Student: The target is a HepT-like domain-containing protein from Nitrospirota: MKRQRIPDLISEIKDEFNIIGILVSDIKETSNELPKSQKKKRIYEESLALKLHNFYTGCERIFQKIADDINGGVPHSIDWHKRLLKSMSLEIEKIRPSVISKETAKALEEYLAFRHVVRNIYGFEIDSERLHRLIEKLDGTYKMMKKEIDAFVDFLRELSE

The starting nanobody is: QVQLVESGGGLVRTGGSLRLSCAASGSGGYPGIFKWYRQAPGLQREWIATIYSGGLIRYASSVEGRFTGSRENEETVYLYLNNLEPEDTAVYYCEVFVYGTGETYWGQGTQVTVSS

Predicted starting complex, target first:
């Protein structure tokens, strides 16, 4: 990776994390305002499901930027989304440390799997129990991931030494 | 609760060598990222080296080639200081980021003094 790219990559990671943080707060607030009417509740849950889709998409954008600049590109297989996520929990010998822990990667797999459900024609048949379990875990997952990626940003700064 | 203890500092003549060690206890077995810093009197703390859990090691340009890091296990790392000069006189600090807690911990430091 060229040294000129390091400051840009750091800025891009931080900018994307700001957007994700706002989304996490929005999901929490929206979940706390869930109406009792079944019609209104369904509308809120569809909105929350889309916001969870966007949460994972934001995380994935960060991983794609790291893969493009450091790993030599994003995986090209049919299951490239899962391979990309898994690669972020692995050290690449002599190139980079892990971006996230294996525990964080496992937690994020649940959001990736849920995103596939939202994209299908069955999006109107949202599993409410699964949706709310993911929302309950969201803040903890986001906070741990942020700390781990901040540690990875320190590695990026070391490269410009 | 994680606690870090640095050791191995001391008084050495110019051209001498020392081995510093940093031991983290209470990490729950989670891997950590260890960093070495030093602070000379009246100066800001200077990053020296980072020892990643998978074996990757990074050095500041000011010490590369003279200082060598190594990891013994998940909780213990070393910093070998070679060809020491009076300018290397400082308190040397260890820091660890522990994945399991997501927290960063510091040691109390170990003094290295290099005499002419």
């Amino acid at each position: 990776m060229k040294r000129q790219r390091i400051p840009d990559l750091i800025s891009e990671i931080k900018d994307e994390f700001n957007i994700i943080g706002i989304l996490v707060s929005d999901i929490k607030e929206t979940s706390n305002e869930l109406p009792k009417s079944q019609k209104k509740k369904r509308i809120y849950e569809e909105s929350l499901a889309l916001k969870l889709h966007n949460f994972y998409t934001g995380c994935e954008r960060i991983f794609q930027k790291i893969a493009d600049d450091i790993n030599g590109g994003v995986p090209h297989s049919i299951d490239w989304h899962k391979r990309l996520l898994k690669s972020m929990s692995l050290e690449i010998e002599k190139i980079r440390p892990s971006v996230i822990s294996k525990e964080t990667a496992k937690a994020l797999e649940e959001y990736l799997a849920f995103r596939h459900v939202v994209r299908n024609i069955y999006g109107f048949e949202i599993d409410s129990e699964r949706l709310h379990r993911l929302i309950e875990k969201l803040d903890g997952t986001y906070k741990m991931m942020k700390k781990e990626i901040d540690a990875f940003v320190d590695f990026l700064r070391e490269l410009s030494e | 609760q994680v606690q870090l203890v640095e050791s191995g500092g001391g008084l050495v003549r110019t051209g001498g060598s020392l081995r510093l060690s940093c031991a983290a206890s209470g990490s729950g077995g989670y891997p950590g990222i260890f960093k070495w810093y030093r602070q000379a009197p009246g100066l800001q703390r200077e990053w020296i080296a980072t020892i990643y859990s998978g074996g990757l090691i990074r050095y500041a340009s000011s010490v590369e080639g003279r200082f060598t890091g190594s990891r013994e296990n998940e909780e213990t790392v070393y910093l070998y200081l070679n060809n020491l000069e009076p300018e290397d006189t400082a308190v040397y600090y260890c820091e660890v980021f522990v994945y399991g807690t997501g927290e960063t911990y510091w040691g109390q430091g170990t003094q290295v003094t290099v005499s002419s």

Where do they meet?

Tutor: At the target's loop around Glu91 to Ser101 and helical residues including Lys147, Glu148, Asp154, Phe155 and Glu158. Numbering is sequential along each chain, with no antibody scheme. All structures and outcomes here come from prediction, not measurement. Each variant is compared with the reference, the best design so far.

Student: What do the nanobody mutations Lys35His, Arg58Phe and Phe97Ser do?

Tutor: Computed binding goes down sharply, and no reliable pose emerges. Lys35 forms a salt bridge with target Asp154, Arg58 lies against target Phe155 and Glu158, and Phe97 covers target Lys147, Glu148 and Ala151. Losing charge or bulk could explain it.

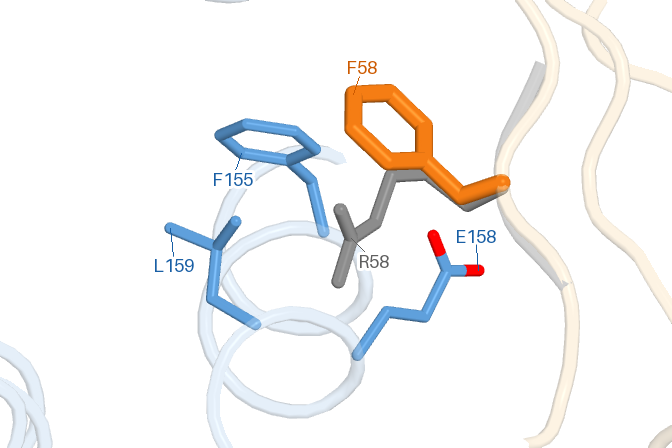
Arg58Phe overlaid on the reference pose near target Phe155 and Glu158, with the old side chain gray, the new orange and target residues blue. These views use one predicted model apiece and draw its polar contacts as dashes; some don't hold up in repeat predictions, and the text doesn't count them.

Student: And Lys35His, Arg58His and Tyr99Leu?

Tutor: Far inferior by the score, with no dependable placement. Mostly neutral histidines may poorly replace two positive charges facing acidic residues. Tyr99's ring, against target Ser101 and Glu148, also goes.

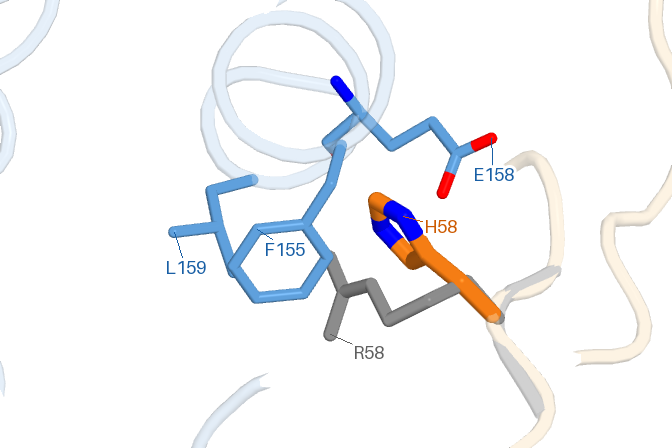
Arg58His overlaid on the reference pose near target Phe155 and Glu158.

Student: What about Pro31Asp, Tyr99Lys and Thr101Gln?

Tutor: Computed binding goes up, making this the reference. Lys99 trades tyrosine's packing for hydrogen bonds to target Ser98, backbone included. Asp31 has no stable contact, and Gln101 only grazes target Met144. Binder Gly102 gains a backbone hydrogen bond to target Lys147, while binder Glu103 loses its salt bridge there. No mutation can take sole credit.

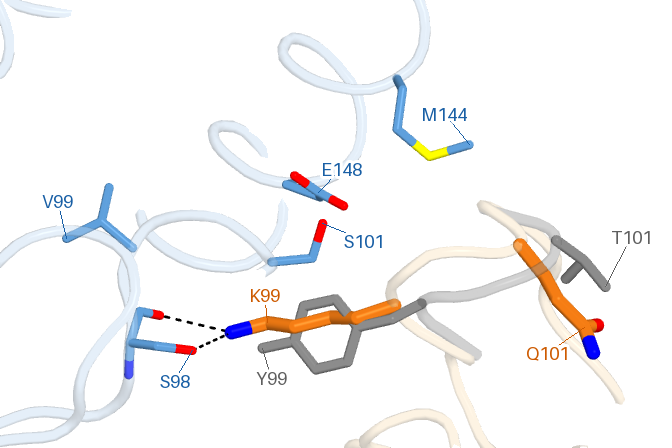
Tyr99Lys and Thr101Gln beside target Ser98, Ser101, Met144 and Glu148.

Student: Gly100Asp with Gly102Trp?

Tutor: Computed binding goes down steeply, leaving the pose uncertain. In the reference, these CDR3 glycines hydrogen-bond through their backbones to target Glu148 and Lys147, respectively. Side chains may disturb the loop's shape.

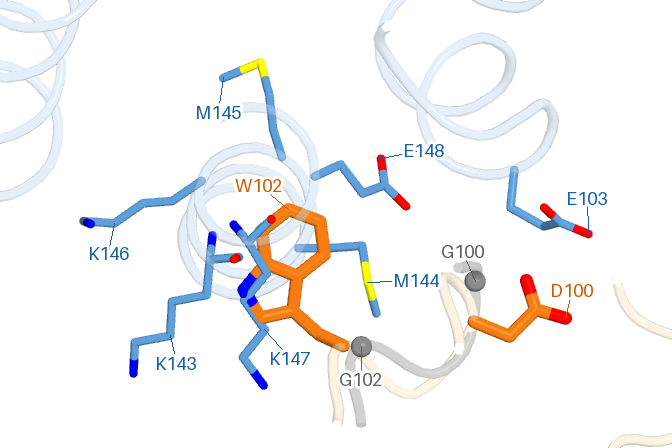
Gly100Asp and Gly102Trp overlaid on the reference pose near target Lys147 and Glu148.

Student: How do Ser53Arg, Leu56Met and Gly100Asn fare?

Tutor: They are much inferior by the score, without a trustworthy pose. Ser53 only brushes target Glu91, whereas Leu56 rests on target Lys94, Arg96 and Phe155. Gly100 changes too, so the cause is unresolved.

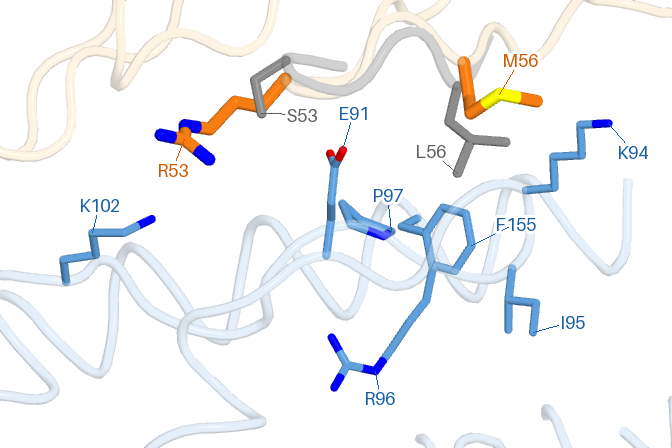
Leu56Met and Ser53Arg overlaid on the reference pose near target Glu91, Lys94 and Phe155.

Student: Tyr52Val, Gly54Asn and Gly102Ser?

Tutor: Computed binding goes down heavily, and the placement is unclear. Tyr52 lies on target Pro97 and Phe155 and hydrogen-bonds to target Glu158, which short, nonpolar valine probably cannot match. Both glycines also make backbone bonds, Gly54 to target Glu91.

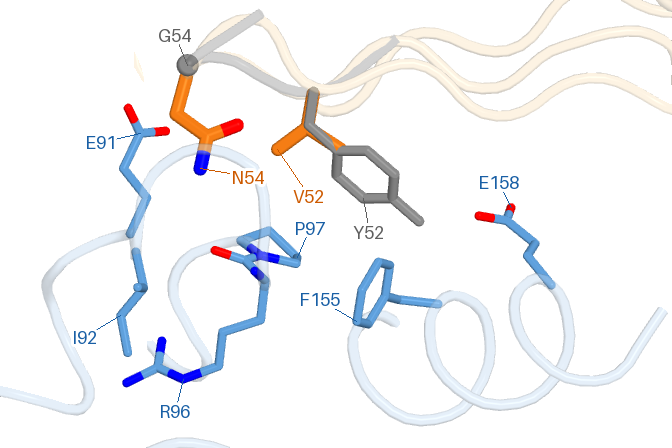
Gly54Asn and Tyr52Val overlaid on the reference pose near target Glu91, Pro97 and Glu158.

Student: What about Tyr52Phe with Tyr59His?

Tutor: The pair is far inferior by the score and yields no settled pose. Phenylalanine keeps the ring but lacks the hydroxyl, suggesting that the bond to target Glu158 matters. Tyr59 has no lasting target contact, but could support the nanobody's fold.

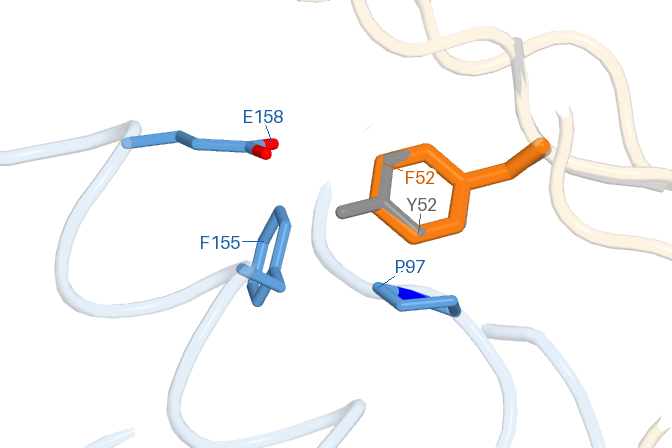
Tyr52Phe beside target Pro97, Phe155 and Glu158.

Student: Phe97Leu, Gly100Pro and Gly102Arg?

Tutor: Computed binding goes down a long way, with no credible pose. Leucine is hydrophobic but lacks the broad ring covering target Ala151 and its neighbors, and replacing both glycines may reshape CDR3.

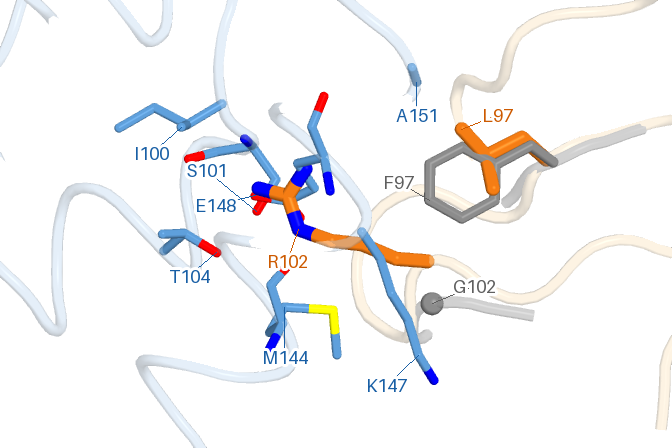
Phe97Leu and Gly102Arg overlaid on the reference pose near target Lys147, Glu148 and Ala151.

Student: And Thr50Glu, Gly100Leu and Gly102Ala?

Tutor: Greatly inferior by the score, and the pose is unresolved. Thr50 touches and hydrogen-bonds to target Glu158, so glutamate could bring charge repulsion. The two backbone-bonding glycines are also replaced.

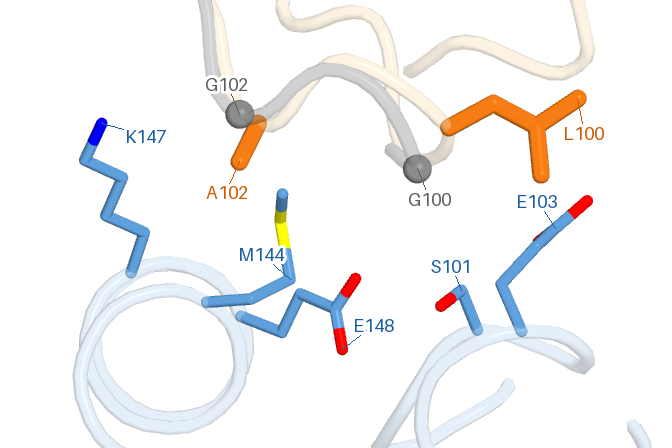
Gly100Leu and Gly102Ala overlaid on the reference pose near target Lys147 and Glu148.

Student: What happens with Tyr30Phe and Arg58Trp?

Tutor: Computed binding goes down markedly, with no reliable placement. Tyr30 has no steady contact, but Arg58 now lies along target Phe155, Glu158 and Leu159 and hydrogen-bonds to that glutamate's backbone. A rigid, neutral ring may not reproduce this.

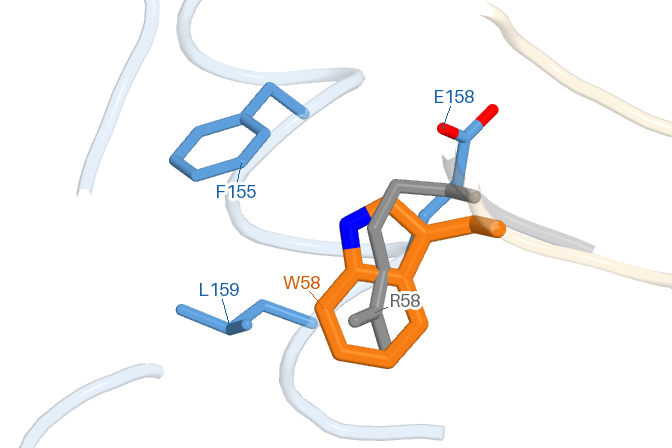
Arg58Trp beside target Phe155, Glu158 and Leu159.

Student: Gly54Glu, Phe97Tyr and Lys99Ser?

Tutor: This variant is far inferior by the score, its pose undetermined. Gly54's backbone bond, Phe97's packing and Lys99's bonds to target Ser98 are all at stake. Serine may be too short, but the effects cannot be separated.

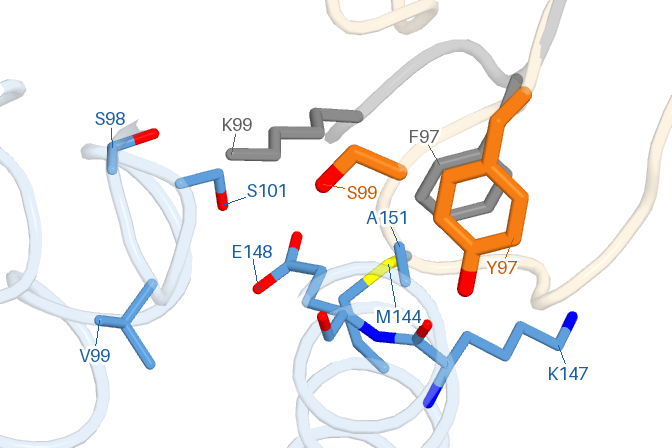
Phe97Tyr and Lys99Ser overlaid on the reference pose near target Ser98, Glu148 and Ala151.

Student: And Tyr30Arg with Leu56Ile?

Tutor: Computed binding goes up greatly, and this becomes the reference. Position 30, previously without stable contact, forms a salt bridge with target Glu103. Ile56 keeps leucine's contacts and also reaches target Pro97, while binder Gly54 gains a backbone-to-backbone hydrogen bond with target Lys94. Charge pairing and a snugger hydrophobic fit may both contribute.

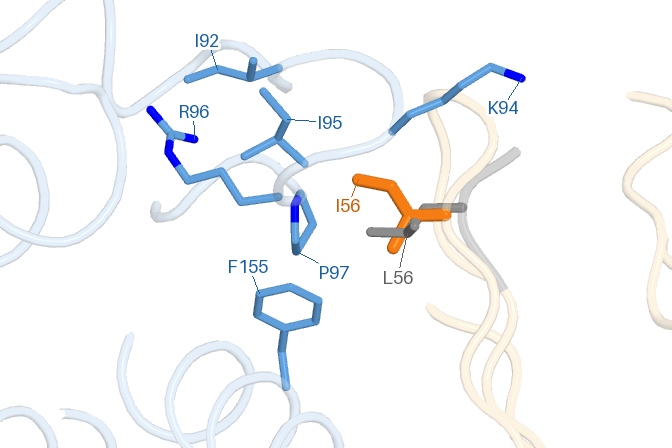
Leu56Ile beside target Lys94, Arg96, Pro97 and Phe155.

Student: Ser53Lys, Gly54Lys and Phe97Asn?

Tutor: Computed binding goes down drastically, without a convincing pose. Ser53 only skims target Glu91, but a side chain at 54 may disrupt the backbone pairing with target Lys94. Asparagine also removes Phe97's broad nonpolar surface.

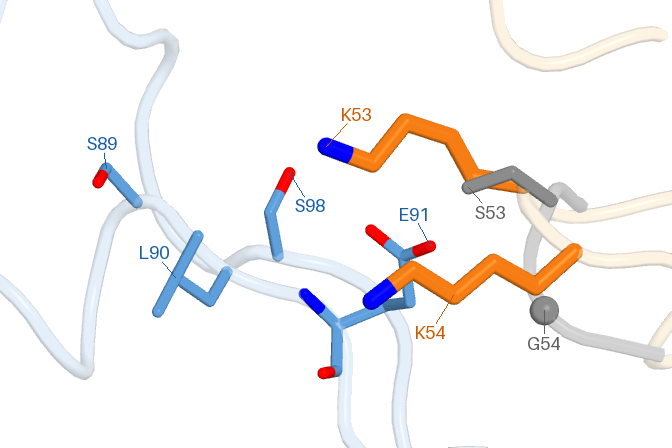
Gly54Lys and Ser53Lys overlaid on the reference pose near target Leu90, Glu91 and Ser98.

Student: What about Gly100Tyr and Gly102Pro?

Tutor: They are much inferior by the score. Yet both backbone bonds survive, and Tyr100 adds packing against target Glu103 and Met144. The contacts do not explain this; loop strain is one possibility.

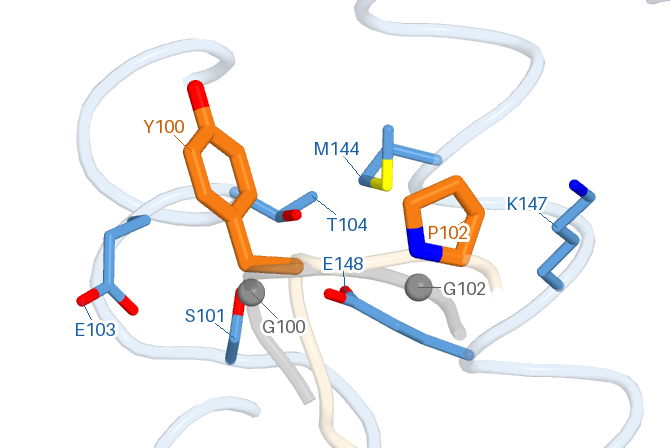
Gly100Tyr and Gly102Pro beside target Glu103, Met144, Lys147 and Glu148.

Student: Gly28Ser, Gly32Leu and Gly55Asp?

Tutor: This set is superior by the score and becomes the reference. Gly55 scarcely reaches target Lys94, whereas Asp55 packs against it, plausibly helped by opposite charges. Positions 28 and 32 have no steady contact before or after, but might influence CDR1's shape.

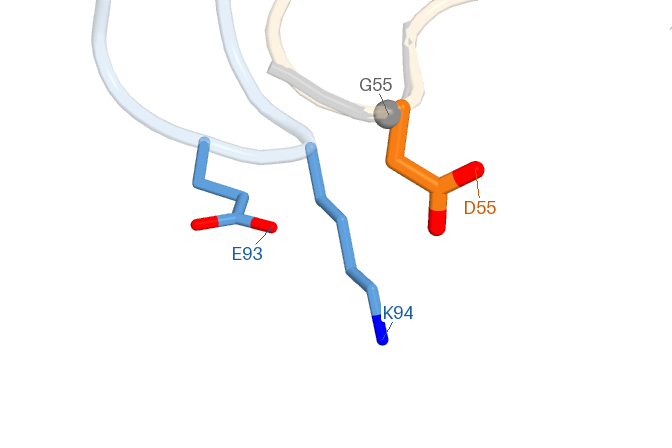
Gly55Asp beside target Glu93 and Lys94.

Student: And Gly54Arg, Arg58Lys and Lys99Tyr?

Tutor: Computed binding goes down sharply. Arg54 loses glycine's backbone bonds to target Glu91 and Lys94. Lys58 keeps the packing but not the bond to target Glu158's backbone. Tyr99 retains only the backbone bond to target Ser98, while packing on target Ser101 and Glu148. Binder Gly102 also loses its bond, and binder Asp55 nears the like-charged target Glu91, although binder Asp31 moves away from it.

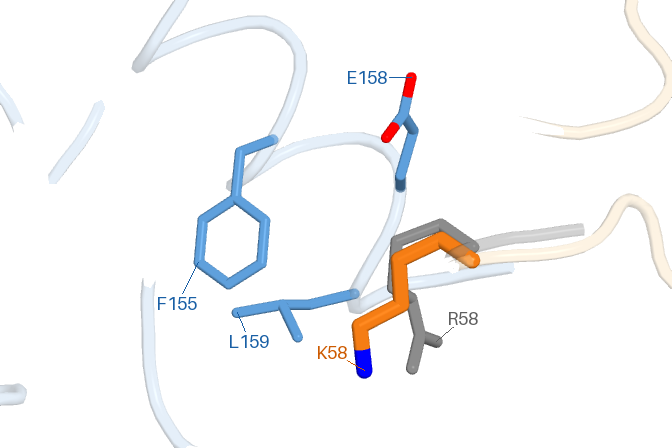
Arg58Lys beside target Phe155, Glu158 and Leu159.

Student: Which design is best overall?

Tutor: The one combining Gly28Ser, Tyr30Arg, Pro31Asp, Gly32Leu, Gly55Asp, Leu56Ile, Tyr99Lys and Thr101Gln. It is far superior to the start by the score, with a confidently predicted interface.

Its sequence is: QVQLVESGGGLVRTGGSLRLSCAASGSSGRDLIFKWYRQAPGLQREWIATIYSGDIIRYASSVEGRFTGSRENEETVYLYLNNLEPEDTAVYYCEVFVKGQGETYWGQGTQVTVSS

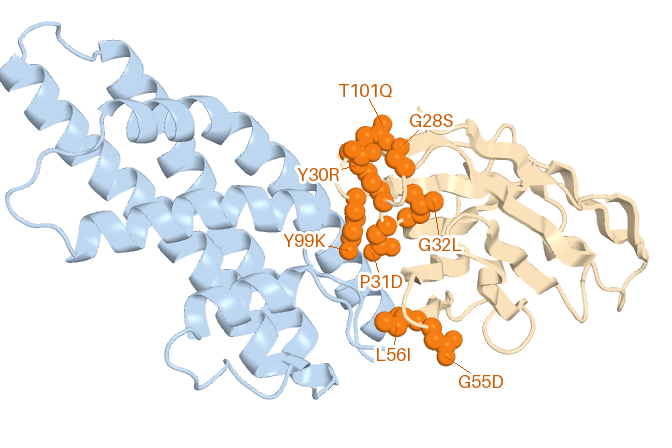
The final complex, with the target pale blue, the binder pale orange and side chains differing from the start as orange spheres.

Student: What does this target want from a binder?

Tutor: The predictions favor positive side chains facing its acids: binder Arg30 at target Glu103, Lys35 at target Asp154, and Arg58 along target Glu158. They favor binder Thr50 and Tyr52 hydrogen-bonding to that same glutamate, and Lys99 bonding to target Ser98. Packing comes from binder Tyr52 and Ile56 on target Pro97 and Phe155, Asp55 on target Lys94, Phe97 over target Ala151, and framework Trp47 on target Glu158 and Glu161.

They disfavor replacing the backbone-bonding glycines at binder positions 54, 100 and 102, or changing the rings at 52 and 97. Acids facing target acids also seem worth avoiding, though the final design tolerates Asp31 near target Glu91. Since mutations always come in groups, each single-position preference remains an inference.